Researcher: The target is a bacterial SnoaL-like domain-containing protein: MTETTTSQTDHPALIASRASQSAASGKRKEEWLNLFAEDGWVEDPVGPSGFDPEGKGHHGREAISKFYDMTIANTDSLEFIIDDQLQCGQEVVNIGRIRTVMAGAQIDAEGVFVYRVNDEGKLQSLRAFWEVERAMKTLVKL

The starting minibinder is: MNEFLERFAALLAEHAGEPDFAEKLRELIAAVRGDPRLRWGPEPGDDPFEYVADPEVYFIANQILSEVRDDPELKAEFSALLQEQLDRAQAQ

A model of the two together, with the target as the first chain:
């Protein structure tokens, strides 16, 4: 068991995705930001939304930092529930949901979450495909 | 968008990032609590589930919480207001 672990490494995209989930759920903002390439970006949700009216994404660490403050920082907890996972090229695709608790309520953002790394193993992009109206229909008061 | 959501959206449009945001938010929270006709939730007779599913609630609430993230007391007050509005919606 231990010898197989030391002789093989997970793909950099898988490593980065797990680090992102860990830092976000642990509210470790600087650690999370440092996972991104300087020219990296976040789309969450992908497309035009209340956080990104033109749907162009949050590009660069300053914009990603504001995204963190507007979203992750507001949650009481984040749980990443991965039902299936695909690793292809420089990307990892998680199929499942992000369960958030905020202001005494829980919502599940069910969707597809894609992490892409550059050649240095930094997150080039984090793209979250989910529908806000659909997620809000899962709302339960805790 | 109901009057409650419109007032919070206007607060963000006019005061987000300004030094007076916390004061204006406190005033609005007090106004909502002092006037039971102002509600975040559905109008009487509406389907409460459909109203709670409104994406605008999600975006507006997150933007307000972000504006007051360094003020735990005010964050807690706004969160309590949201919970009160959810309770009123579900009681219908």
């Amino acid at each position: 068991m231990t010898e197989t672990t030391t002789s093989q490494t997970d793909h950099p995209a898988l490593i980065a995705s797990r680090a992102s989930q860990s830092a976000a759920s642990g509210k470790r903002k600087e650690e999370w930001l440092n996972l991104f390439a300087e020219d990296g970006w976040v789309e969450d949700p992908v497309g035009p939304s209340g956080f990104d009216p033109e749907g162009k994404g949050h590009h660069g660490r300053e914009a990603i930092s504001k995204f963190y403050d507007m979203t992750i920082a507001n949650t009481d907890s984040l749980e990443f529930i991965i039902d299936d996972q695909l690793q292809c090229g420089q990307e990892v695709v998680n199929i499942g949901r992000i369960r958030t608790v905020m202001a005494g309520a829980q919502i599940d953002a069910e969707g597809v979450f894609v992490y892409r790394v550059n050649d240095e193993g930094k997150l080039q992009s984090l793209r979250a495909f989910w529908e806000v109206e659909r997620a809000m229909k899962t709302l339960v008061k805790l | 968008m109901n009057e409650f959501l419109e007032r919070f959206a206007a607060l963000l449009a006019e005061h987000a990032g300004e030094p007076d945001f916390a004061e204006k938010l406190r005033e609005l929270i007090a106004a909502v609590r002092g006037d039971p006709r102002l509600r975040w939730g559905p109008e009487p007779g509406d389907d409460p589930f459909e109203y709670v599913a409104d994406p605008e609630v999600y975006f507006i609430a997150n933007q307000i919480l972000s504006e007051v993230r360094d003020d735990p007391e005010l964050k807690a007050e706004f969160s309590a207001l949201l919970q009160e509005q959810l309770d009123r919606a579900q009681a219908q």

Modeller: All structures and binding effects here are computed rather than measured.

Researcher: Take F49L/D54E/F59L. Binder Phe59 rests against target Ser49, Gly50, Phe51 and Val132, while the other two make little or no contact. Is this mutant going to bind worse?

Modeller: Yes, far worse in the prediction, so the parent sequence stays. Leu59 keeps target Gly50 and Phe51 but loses Ser49 and Val132. Leucine probably covers this patch less fully than a flat ring, though the other changes may contribute.

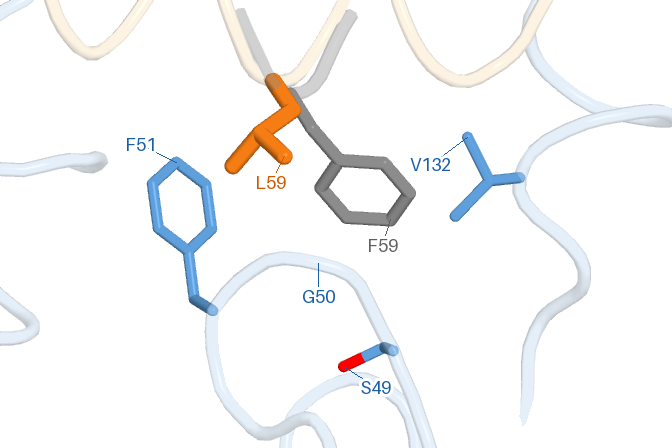
F59L beside target Ser49, Gly50, Phe51 and Val132, with the old side chain gray, the new one orange and target residues blue. In every panel, a dashed line is a polar contact in that particular model; a bond that most other predictions lack is treated as absent in the text.

Researcher: In Q63R/L65M/Q83S, binder Gln63 touches target Met70, Leu65 meets target Asn74 and Met102, and Gln83 hydrogen-bonds to the target's Ala103 backbone. Would this mutant outcompete the parent sequence?

Modeller: Yes, it is predicted to, and it becomes the parent sequence. Arg63 and Met65 keep the same partners, while Ser83 hydrogen-bonds to target Lys141 instead. That bond or methionine's flexible fit may help, but no change is isolated.

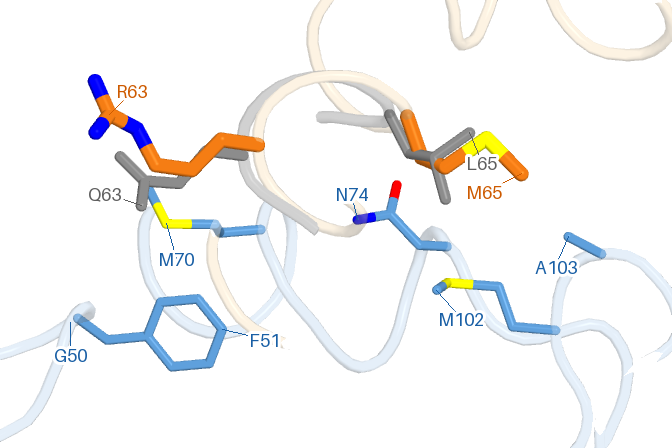
L65M and Q63R near target Met70, Asn74 and Met102.

Researcher: F59D/R63N/D87T replaces the binder's ring against target Phe51, its arginine against target Met70 and its salt bridge to target Lys141. Is it true that binding would be unaffected?

Modeller: No, predicted binding drops sharply, and the mutant is set aside. No reliable pose emerges. A charged aspartate on a largely nonpolar patch and the missing salt bridge are both plausible causes.

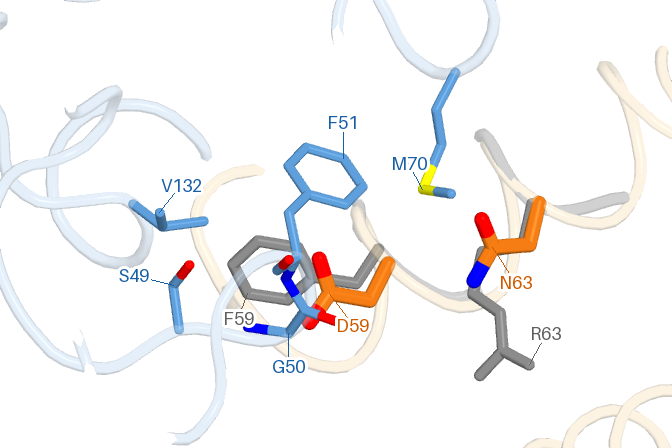
F59D and R63N laid onto the parent's pose, near target Phe51, Met70 and Val132.

Researcher: Binder Ser66 touches target Met70, Arg69 hydrogen-bonds to the target's Asp69 backbone, and Ser79 meets target Ala103. How does S66I/R69Y/S79T change affinity?

Modeller: It is expected to lower it greatly, so the parent sequence stands. The binder cannot be placed with confidence. Branched isoleucine might crowd target Met70, but that is conjecture.

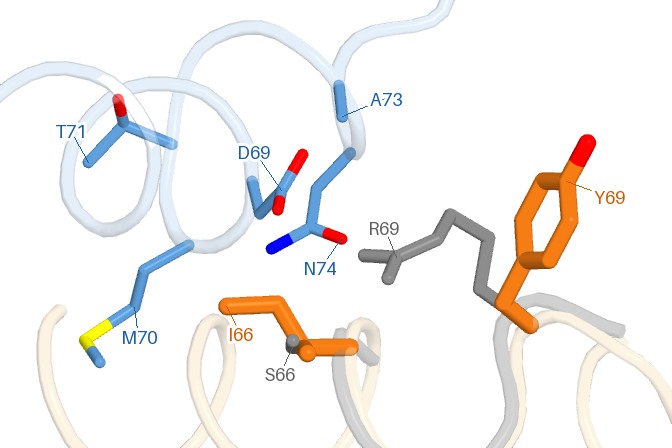
R69Y and S66I overlaid on the parent's pose, near target Asp69, Met70 and Asn74.

Researcher: F59H/N62M/R69H alters binder Phe59 and Arg69 again, plus Asn62, which touches target Phe51 and Met102 and hydrogen-bonds to target Asn74. Would one anticipate weaker binding?

Modeller: Yes, much weaker binding is anticipated, and nothing is kept. His59 bonds to the target's Gly50 backbone but loses target Ser49. Met62 reaches target Thr71 but gives up the side-chain hydrogen bond, and His69 has no lasting partner. A more polar ring at 59 may explain part of the loss.

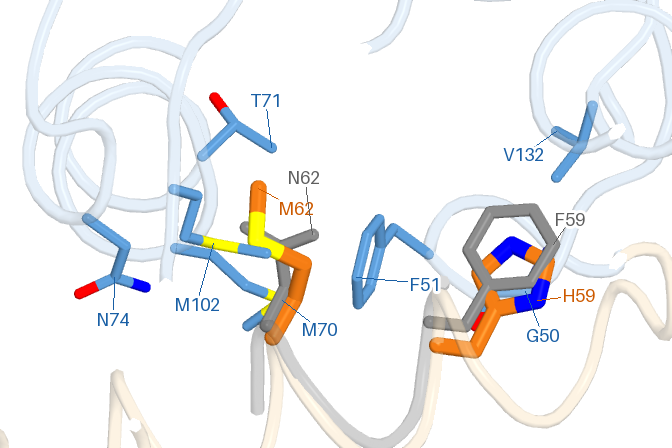
N62M and F59H among target Gly50, Phe51, Asn74 and Met102.

Researcher: With N62Y alone replacing that asparagine and its bonds to target Asn74, would the binder hold on more firmly?

Modeller: No, about as firmly in the model, so the parent sequence stays. Tyr62 lies against target Phe51, Thr71, Asn74, Thr75 and Met102. Broader packing may offset the lost hydrogen bonds.

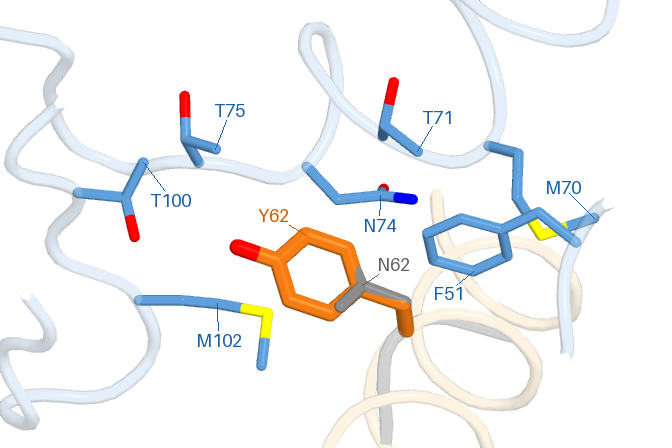
N62Y among target Phe51, Thr71, Asn74, Thr75 and Met102.

Researcher: N62R/R63W/L86M changes that same asparagine, binder Arg63 against target Met70, and binder Leu86 against target Leu139. Is this mutant going to bind worse?

Modeller: Yes, it is predicted to be far worse and is dropped. Arg62 bonds to the target's Thr71 backbone, Trp63 adds target Phe51, and Met86 keeps its partner. However, binder Tyr58 loses target Ile107, so two bulky neighbours may shift the helix they share with it.

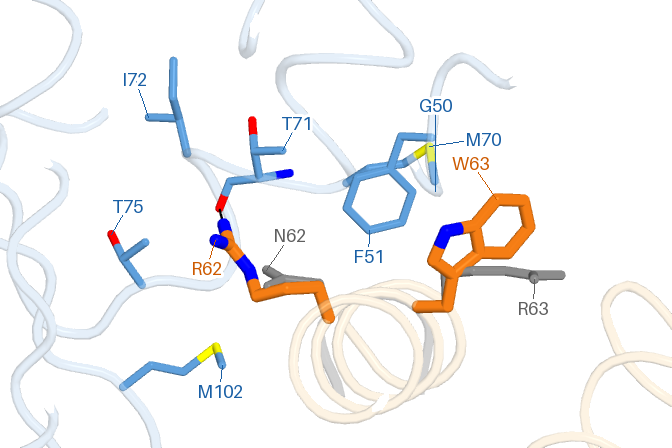
N62R and R63W near target Phe51, Met70, Thr71 and Met102.

Researcher: Binder Ala53 touches target Met136, which binder Asp54 only grazes, and Phe59 covers the target's Phe51 patch. Would A53S/D54N/F59M outcompete the parent sequence?

Modeller: No, it is expected to lose heavily and is discarded. Ser53 adds target Lys137, but Met59 retains only target Gly50, and binder Val57 leaves target Met136. Flexible methionine seems a poor substitute for the ring, although the loop changes could matter too.

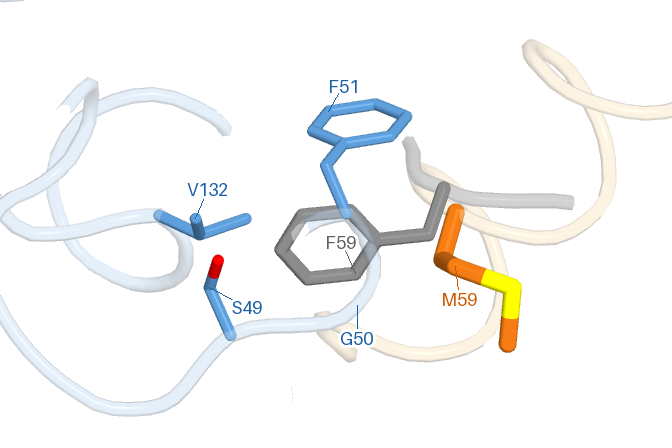
F59M beside target Ser49, Gly50, Phe51 and Val132.

Researcher: Binder Tyr58 nestles among target Phe51, Ile107, Trp130, Val132 and Met136. Binder Leu86 and Asp87 meet target Leu139 and Lys141 respectively. Would Y58L/L86I/D87W leave binding unaffected?

Modeller: No, computed binding falls steeply, so the parent sequence remains. There is no trustworthy pose to inspect. Leucine may underfill the tyrosine's hydrophobic site, and tryptophan cannot replace aspartate's salt bridge.

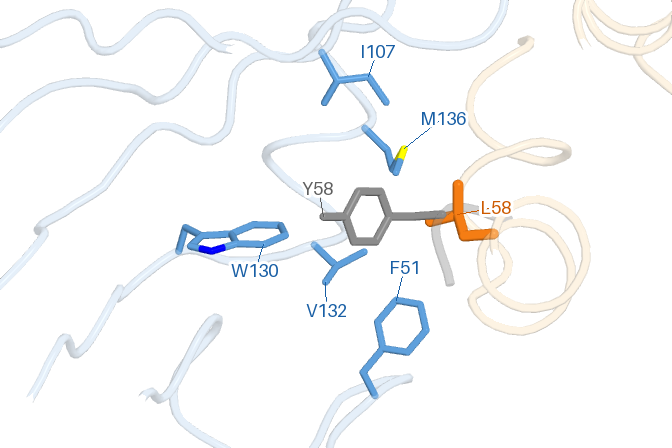
Y58L among target Phe51, Ile107, Trp130, Val132 and Met136.

Researcher: Binder Val52, in helix 3, has no stable contact with the target. How does V52T change affinity?

Modeller: Predicted affinity is about the same, and the change is not adopted. Thr52 just brushes target Met136, probably too lightly for its hydroxyl to matter.

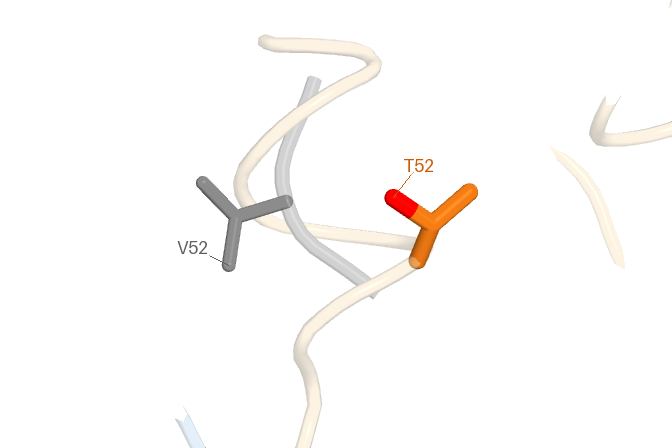
V52T, with the old binder laid onto the new pose and no target residue close enough to draw.

Researcher: N62G removes the binder side chain that touches target Phe51 and Met102 and bonds to target Asn74. Would one anticipate weaker binding?

Modeller: No, better binding is anticipated, and this becomes the parent sequence. Gly62 itself only skims the target. Binder Arg63, Ser66 and Lys75 gain contacts with target Phe51, Asp69 and Asn74 respectively, although binder Val57 loses target Met136. Glycine may let helix 4 settle more favorably. Since tyrosine is tolerated here, the explanation is unlikely to be size alone.

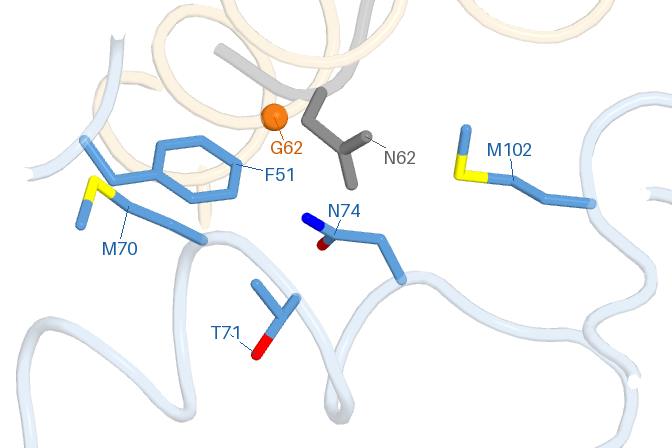
N62G near target Phe51, Met70, Asn74 and Met102.

Researcher: Binder Tyr58 now leans on target Phe51 and Trp130. With Y58F, would the binder hold on more firmly?

Modeller: No, less firmly by prediction, so tyrosine stays. Phe58 keeps both partners, leaving the loss unexplained by its contacts. The hydroxyl is the only chemical difference, so it apparently contributes something.

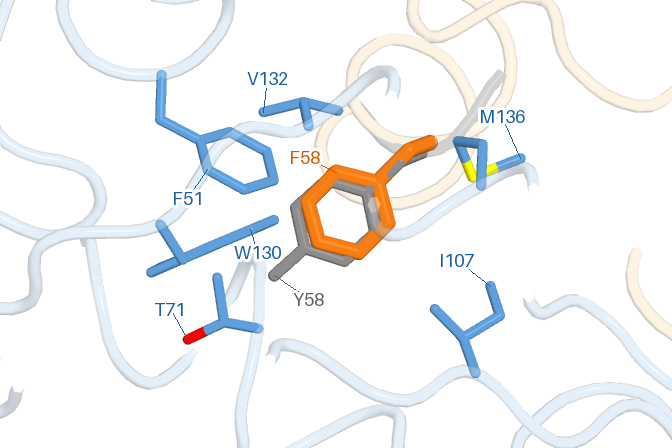
Y58F among target Phe51, Thr71, Ile107 and Trp130.

Researcher: Binder Lys75 and Ser83 hydrogen-bond to target Asn74 and Lys141 respectively, and binder Gln90 also touches target Lys141. Is K75S/S83F/Q90M going to bind worse?

Modeller: Yes, the prediction is far worse, and none of it carries forward. The bound arrangement is uncertain. Losing two hydrogen bonds from helix 5 could be responsible, as could the bulk of Phe83.

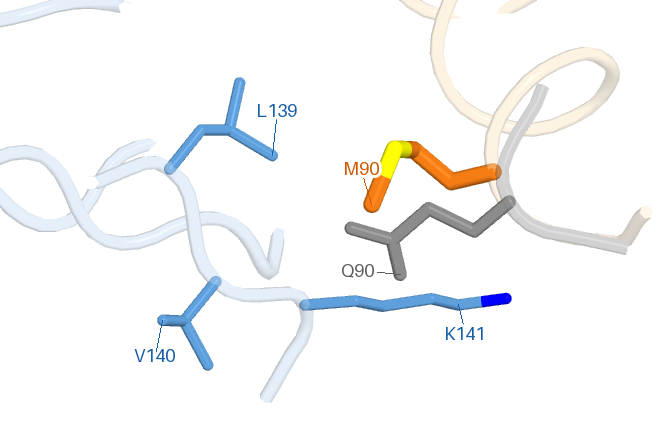
Q90M beside target Leu139, Val140 and Lys141.

Researcher: Binder Pro55 meets target Val132 and Glu133, Ser66 meets target Asp69 and Met70, and Gln90 meets target Lys141. Would P55A/S66G/Q90L outcompete the parent sequence?

Modeller: Yes, it is expected to, and it takes over as the parent sequence. Ala55 and Leu90 keep those partners, while Gly66 makes only glancing contact. Binder Ser83 gains a bond to the target's Ala103 backbone and Asp87 packs against target Lys141, though Leu86 leaves target Leu139. Smaller residues on helix 4 may improve the seating, but the credit cannot be divided.

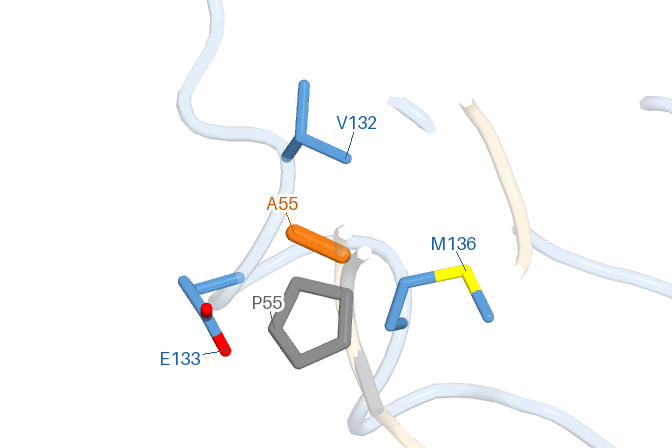
P55A beside target Val132, Glu133 and Met136.

Researcher: Binder Leu5, in helix 1, has no regular partner on the target. Is it true that L5V would leave binding unaffected?

Modeller: Yes, modelled binding is essentially unaffected, and leucine stays. Val5 also has no target partner, which probably explains it.

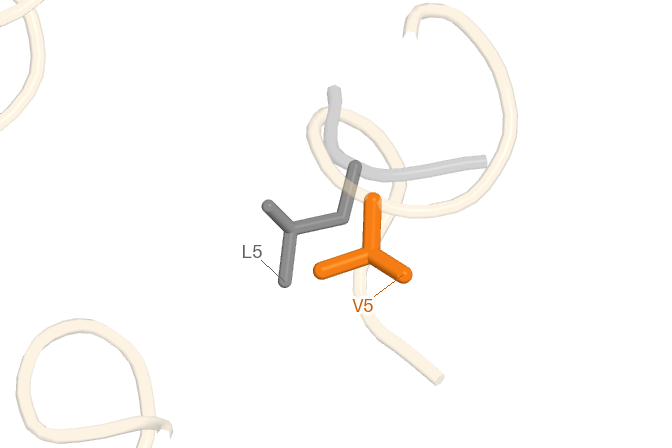
L5V, with no target residue near enough to show.

Researcher: Binder Arg69, in a loop, forms a salt bridge with target Asp69. How does R69Q change affinity?

Modeller: Computed affinity is about level, so arginine remains. Gln69 hydrogen-bonds to the target's Asp69 backbone and to target Asn74. These neutral bonds may compensate for the lost charge pair.

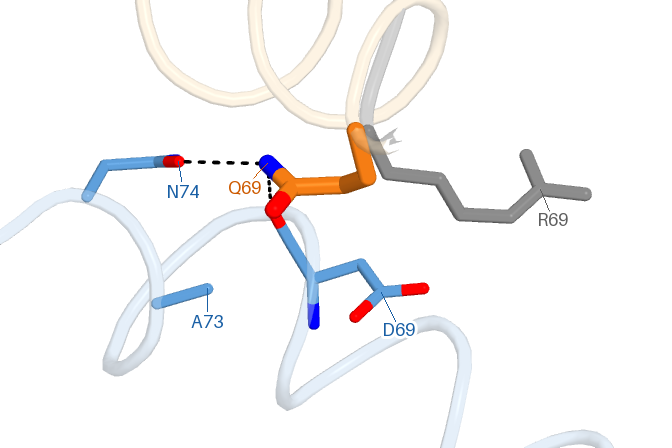
R69Q near target Asp69, Ala73 and Asn74.

Researcher: Binder Ala13 and Gly45 lack consistent target contacts, and Ser79 grazes target Ala103. Would one anticipate weaker binding from A13E/G45E/S79T?

Modeller: No, comparable binding is anticipated, and the parent sequence is retained. Neither glutamate engages the target, while Thr79 rests on target Ala103. This tolerance suggests that the loss with S66I/R69Y/S79T comes from its other changes, though the parent differs.

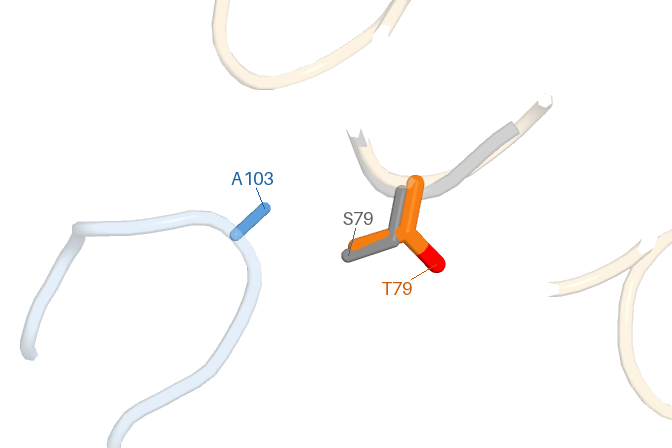
S79T beside target Ala103.

Researcher: Which design is best overall?

Modeller: The one combining Q63R/L65M/Q83S, N62G and P55A/S66G/Q90L. It has a confidently modelled interface and is predicted to bind far better than the start: MNEFLERFAALLAEHAGEPDFAEKLRELIAAVRGDPRLRWGPEPGDDPFEYVADAEVYFIAGRIMGEVRDDPELKAEFSALLSEQLDRALAQ

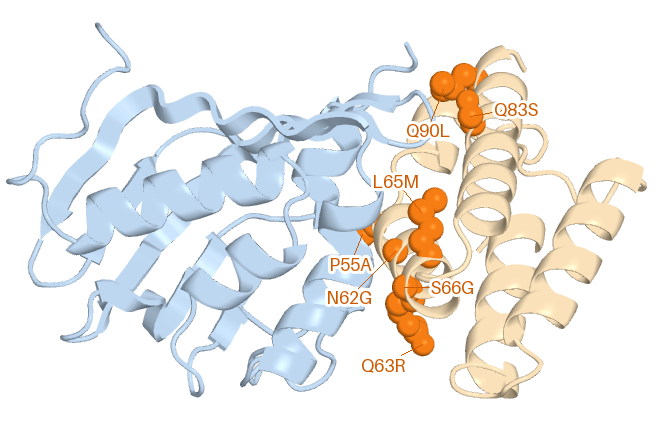
The final complex, with the target pale blue, the binder pale orange and side chains that differ from the start as orange spheres.

Researcher: What does this target want from a binder?

Modeller: The predictions favor two aromatic residues on helix 4: Tyr58, hydroxyl included, against target Phe51, Ile107, Trp130 and Val132, and Phe59 across target Ser49, Gly50, Phe51 and Val132. Nearby, binder Ala53, Ala55 and Val57 supply small nonpolar contacts to target Val132, Glu133 and Met136. Glycine is favored at binder position 62, and possibly at 66.

Polar contacts flank this core. Binder Ser83 and Asp87 hold target Lys141 through a hydrogen bond and a salt bridge, with Leu90 packed alongside. Binder Lys75 bonds to target Asn74, and either arginine or glutamine at binder position 69 suits target Asp69.

The predictions argue against replacing either aromatic residue, stripping helix 5 of its polar contacts, or putting bulky residues at both 62 and 63 as in N62R/R63W. Except for Y58F, those warnings rest on mutants with several changes at once.